The target is a HIT domain-containing protein from Alphaproteobacteria.

Target sequence: MFELHPTLANDTVEITRLSLCRVLLIRDKTYPWIVLVPQQDGLRDLDDLNETDRIQVMSEIDHVSKTLKSLFKPYKINVAALGNVVEQLHIHVIARFQDDAAWPAPIWGVGPLEDYADTDRDLLVVKLQEKLNKIAVL

Starting nanobody, numbered sequentially along the chain: QLQLVESGGGLVQAGGSLRLSCTASGSAYYMGWFRQGPGKEREFVAVINVESGRTYYVDSVKGRFTISRDNAKNTLYLQMNSLKSEDTAVYYCAADVSGYTLNIYWGKGTRVTVSS

All structures and binding effects here are model predictions, and experiments might show otherwise.

Following Y30H, predicted affinity for the target fell sharply from that of the starting design. Binder Tyr30, in CDR1, had rested against Lys127 and Glu130 on a target helix and hydrogen-bonded to Glu130. With histidine, the binder could not be placed reliably. The smaller ring may have lacked the reach to do both jobs. The starting sequence remained the working design.

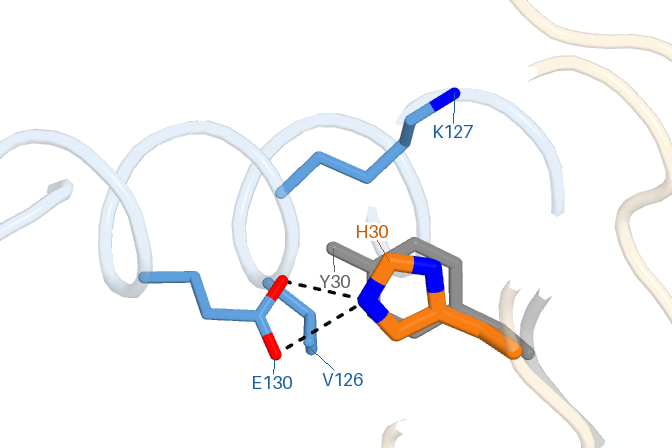
Y30H near target Val126, Lys127 and Glu130, with the old side chain in gray, the new one in orange and target residues in blue. In every panel, a dashed line is a polar contact in that particular model; only those that persist from model to model count as bonds in the text.

With Y30F/S52L, modelled binding suffered. Binder Tyr30 and Ser52, the latter in CDR2, had each hydrogen-bonded to target Glu130, and neither new side chain could do so. The candidate had no dependable pose and was dropped. Depriving a carboxylate of its hydroxyl partners was a plausible cost, though the substitutions could not be judged separately.

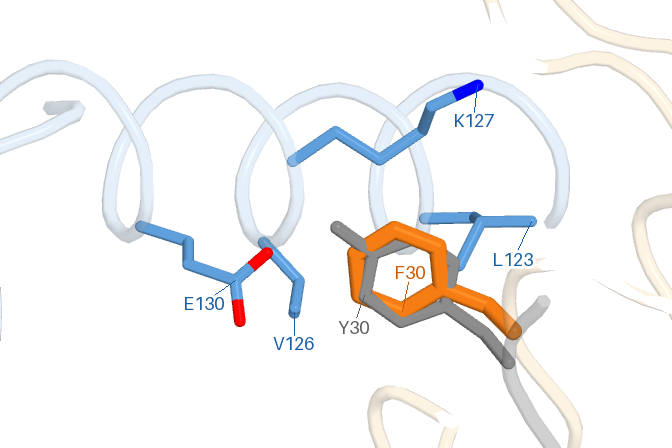
Y30F near target Leu123, Val126, Lys127 and Glu130.

Compared with the working design, the binder carrying I104Y showed a large loss of predicted affinity. Binder Ile104, late in CDR3, had made hydrophobic contact with target Leu123. No trustworthy arrangement emerged for the tyrosine candidate, perhaps because a long ring with a polar tip fitted poorly where a compact aliphatic group had sat. Isoleucine stayed.

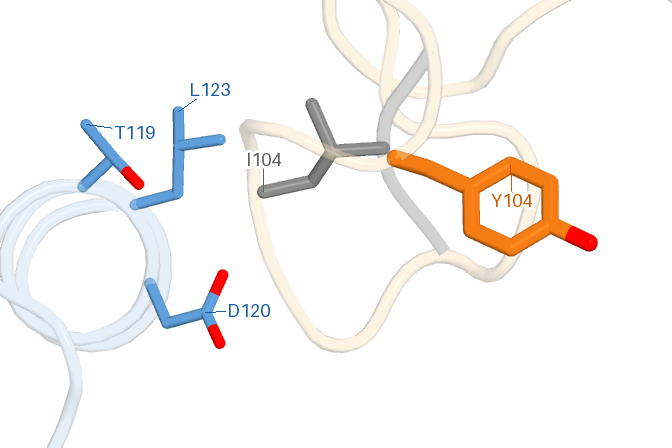
I104Y laid onto the earlier design's pose, beside target Thr119, Asp120 and Leu123.

G99L/T101G, applied to CDR3, yielded a much tighter predicted binder and became the working design. Binder Gly99 had only grazed target Leu71 and Lys127, and Leu99 found no lasting contact. Binder Gly101 kept the backbone hydrogen bond that threonine had made to target Lys127 and added one to the backbone of target Leu71. Meanwhile, binder Ser98 lost its backbone hydrogen bond to target Lys127. Glycine's small size and flexibility may have let the loop settle closer to the target, but the gain belonged to the pair of substitutions.

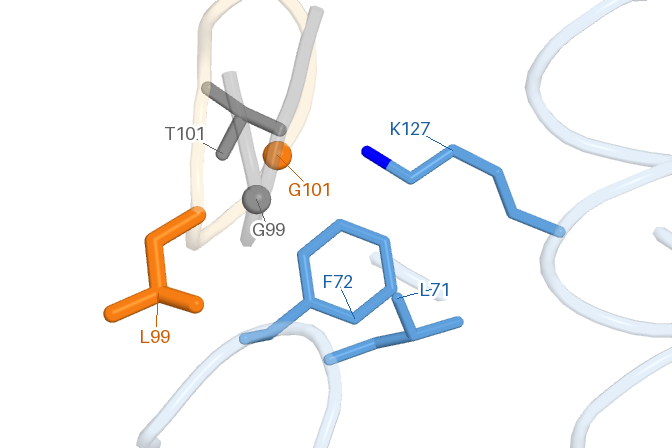
G99L/T101G near target Leu71, Phe72 and Lys127.

Taken on its own, Y100W appeared to strongly disfavor binding in the model. Binder Tyr100, in CDR3, had lain against target Leu71 and the loop residue Lys73. Tryptophan kept the lysine contact but met target Ser70 in place of Leu71, and the backbone bond from binder Ser98 to target Lys127 returned. The larger ring may have shifted how CDR3 sat, and it was not carried forward.

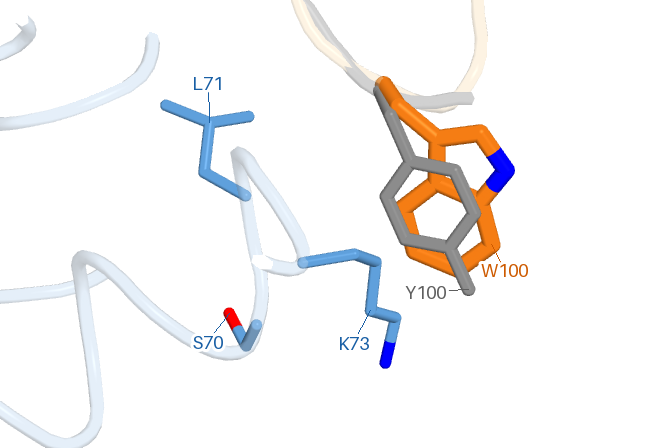
Y100W near target Ser70, Leu71 and Lys73.

L99Q in the binder strengthened predicted binding and joined the working design. Leucine had lacked a steady partner, and glutamine only brushed target Leu71, so the contacts did little to explain the gain. A polar amide may simply have suited a position with so little to pack against.

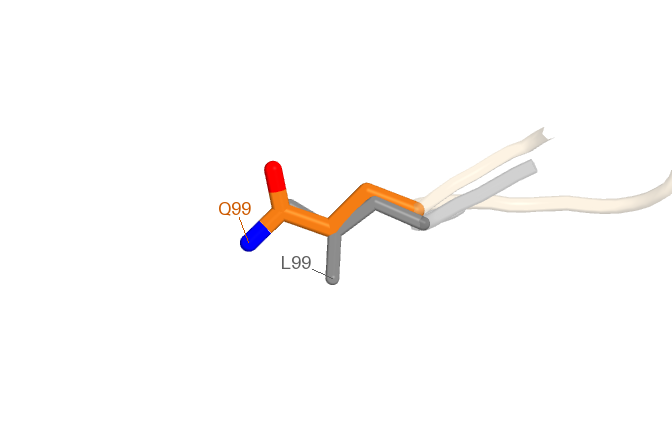
L99Q, with no target residue close enough to be drawn.

After N49D/D96R, computed affinity dropped far below that of the working design. Binder Asn49, in CDR2, had leaned on target Glu130 and hydrogen-bonded to it. Binder Asp96, in CDR3, had touched target Leu123 and formed a salt bridge with target Lys127. The candidate gave no reliable complex and was rejected. Each substitution would have brought like charges together, aspartate by glutamate and arginine by lysine, so either could have been responsible.

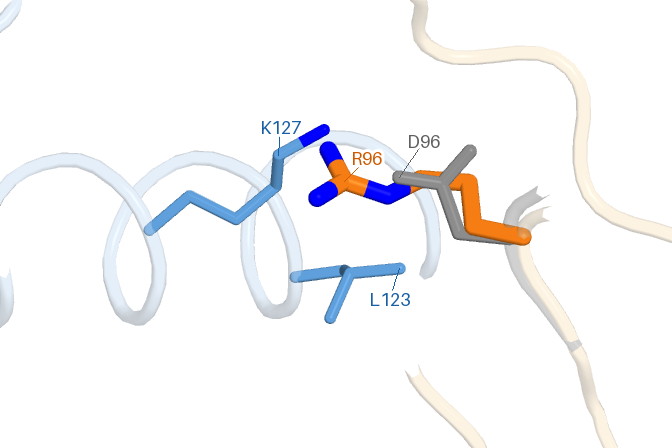
D96R laid onto the earlier design's pose, beside target Leu123 and Lys127.

In the case of V47S/D96E, predicted binding suffered badly. Binder Val47, at the edge of CDR2, had nestled against target Leu123 and Val126, while binder Asp96 paired with target Lys127. The new pose was too uncertain to read. Serine offered less hydrophobic surface, and glutamate kept the charge but added length that the salt bridge may not have tolerated. Their effects were not separable, and neither was kept.

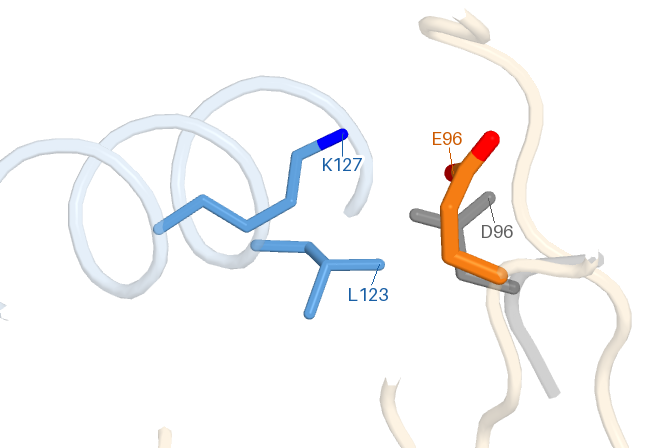
D96E near target Leu123 and Lys127.

Against the working design, the candidate carrying V47T/R54S showed a large loss of modelled affinity. Binder Thr47 still met target Val126 but lost valine's contact with Leu123. At binder position 54, in CDR2, serine skimmed target Glu130 and Lys134 just as arginine had. Elsewhere, binder Tyr56 lost its hydrogen bond to target Glu130. A hydroxyl on the hydrophobic patch may have disturbed the fit, although a cost from removing the arginine could not be excluded. The pair was set aside.

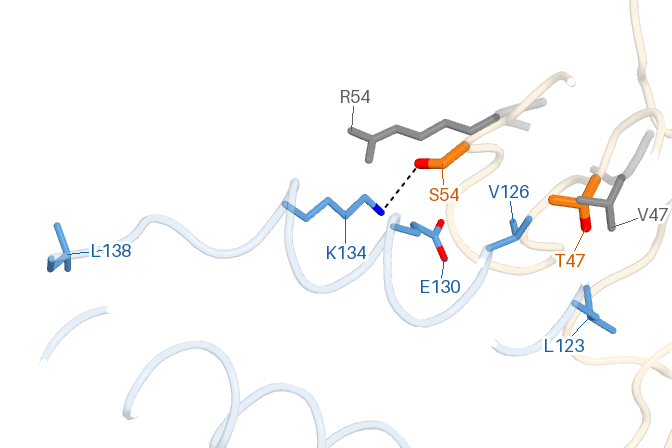
V47T/R54S near target Leu123, Val126, Glu130, Lys134 and Leu138.

Applying Y30T/S52T yielded a far looser predicted binder, which was discarded. Binder Tyr30 had still been covering target Lys127 and bonding to Glu130, whereas binder Ser52 by then made only glancing contact with that glutamate. The candidate could not be positioned with confidence. Threonine's short reach at position 30 was a likely problem, consistent with the histidine result, but it was not tested alone.

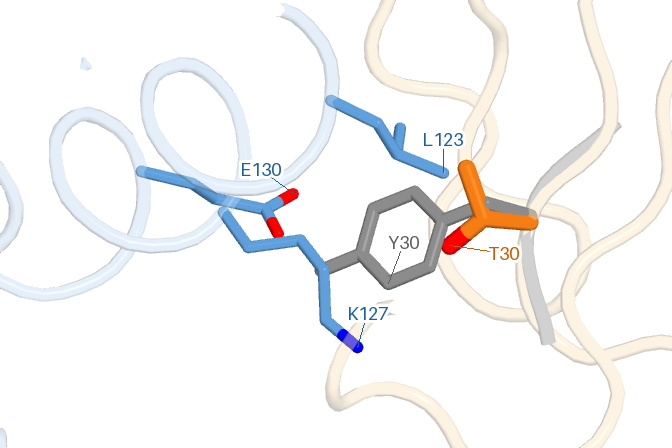
Y30T laid onto the earlier design's pose, beside target Leu123, Lys127 and Glu130.

Taken together, Y30M/D96G appeared to disfavor computed binding heavily. The binder gave up both the ring that had lain on target Lys127 and the carboxylate that had paired with it, along with the hydroxyl serving target Glu130. No convincing pose remained. Methionine and glycine presumably could not replace that polar chemistry, and the working design stood.

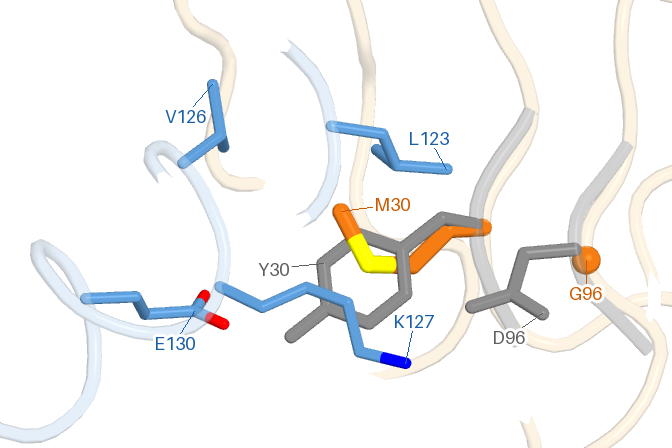
Y30M/D96G laid onto the earlier design's pose, beside target Leu123, Val126, Lys127 and Glu130.

Y100R in the binder greatly weakened predicted binding. In the working design, binder Tyr100 had spread across target Leu71, Phe72 and Lys73. Arginine retained only the lysine, a neighbor of like charge. Both it and tryptophan had lost target Leu71, suggesting that tyrosine's fit against that residue mattered. Tyrosine was retained.

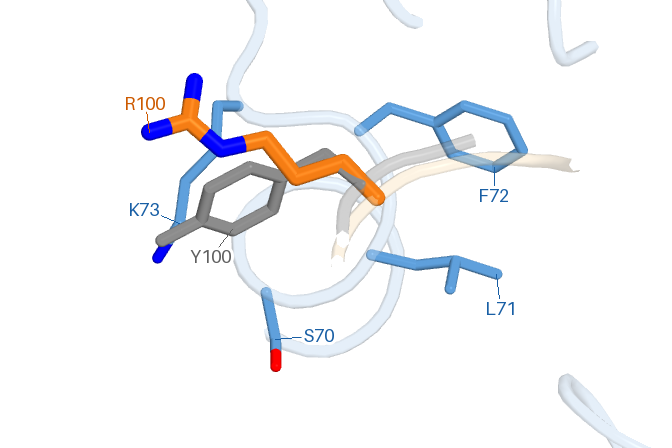
Y100R near target Ser70, Leu71, Phe72 and Lys73.

Following G101M, expected affinity decreased steeply relative to the working design. Binder Met101 preserved the backbone hydrogen bond to target Lys127 but lost the one to target Leu71, and binder Ser98 again bonded to that lysine. This resembled the arrangement with the original threonine, supporting the inference that a side chain here hindered the close approach of the backbones. Glycine stayed.

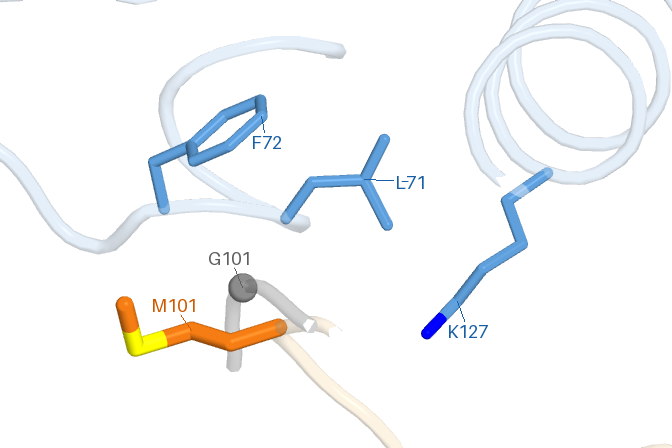
G101M near target Leu71, Phe72 and Lys127.

With S98R, modelled binding suffered severely. Binder Ser98, in CDR3, had been only lightly in touch with target Lys127, whereas Arg98 made a backbone hydrogen bond to it. That added contact did not explain the loss. A bulky, positive side chain may have altered the loop's shape or been unwelcome near the lysine. The substitution was not adopted.

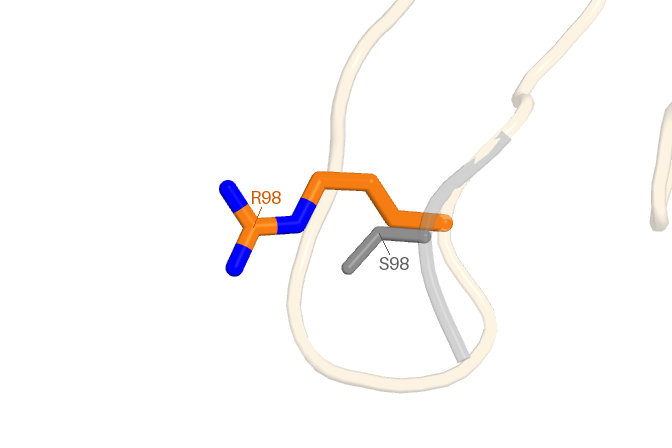
S98R, with no target residue near enough to be shown.

In comparison to the working design, the binder carrying S98A showed a gain in predicted affinity and was carried forward. Alanine, like serine, scarcely reached target Lys127, so the contacts offered no clear reason. A small methyl group may have favored a useful loop conformation that arginine did not.

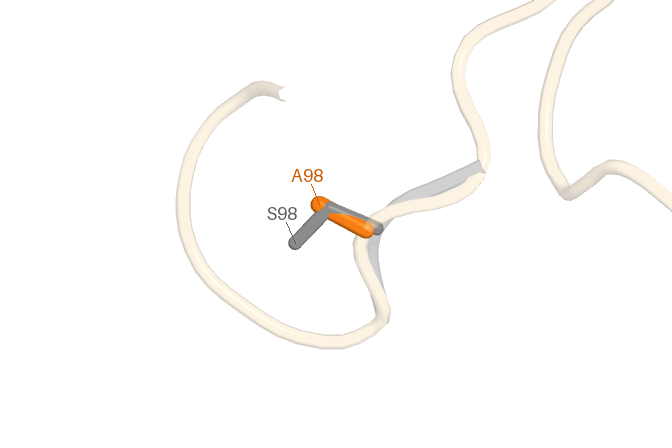
S98A, with no target residue within drawing range.

The best design overall carried S98A/G99Q/T101G relative to the start. It was predicted to bind far better than the starting nanobody, and its interface was modelled with confidence.

Final sequence: QLQLVESGGGLVQAGGSLRLSCTASGSAYYMGWFRQGPGKEREFVAVINVESGRTYYVDSVKGRFTISRDNAKNTLYLQMNSLKSEDTAVYYCAADVAQYGLNIYWGKGTRVTVSS

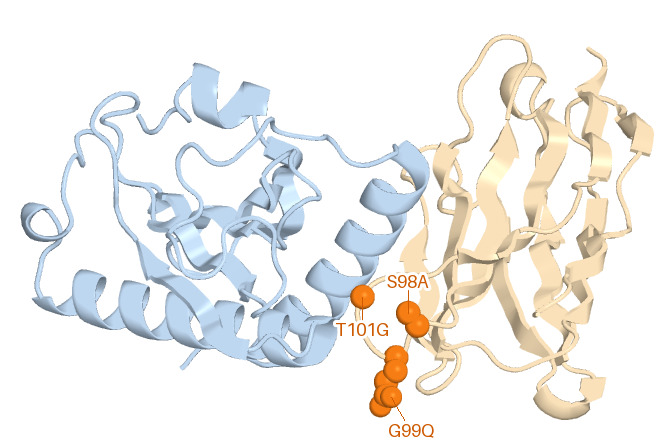
The whole final complex, with the target in pale blue, the binder in pale orange and the side chains that differ from the start as orange spheres.

The predictions favored a binder that preserved its fit along the target's helical stretch from Thr119 to Glu130. Target Glu130 was served by hydrogen-bond donors at binder Tyr30, Asn49 and Tyr56, and target Lys127 by the Tyr30 ring and the short acidic side chain of binder Asp96. Target Leu123 and Val126 were covered by hydrophobic binder residues Phe44, Val47, Leu102 and Ile104. Binder Phe34, Arg42 and Trp106 rested on target Thr119 but were never varied.

All the predicted gains came from CDR3, where the preferred combination was a small alanine at 98, a polar glutamine at 99, tyrosine at 100 across target Leu71 to Lys73, and glycine at 101 for backbone pairing with target Leu71. The predictions argued against replacing binder Tyr30 or Tyr100, and against bulkier residues at 98, 101 or 104. Candidates with polar residues at binder position 47, an acid at 49 or any tested replacement for Asp96 also fared poorly, though that evidence came only from paired substitutions. An added hydrogen bond was not enough to make a design better: the one from the binder's backbone at 98 to target Lys127 accompanied much weaker predicted binding whenever it returned.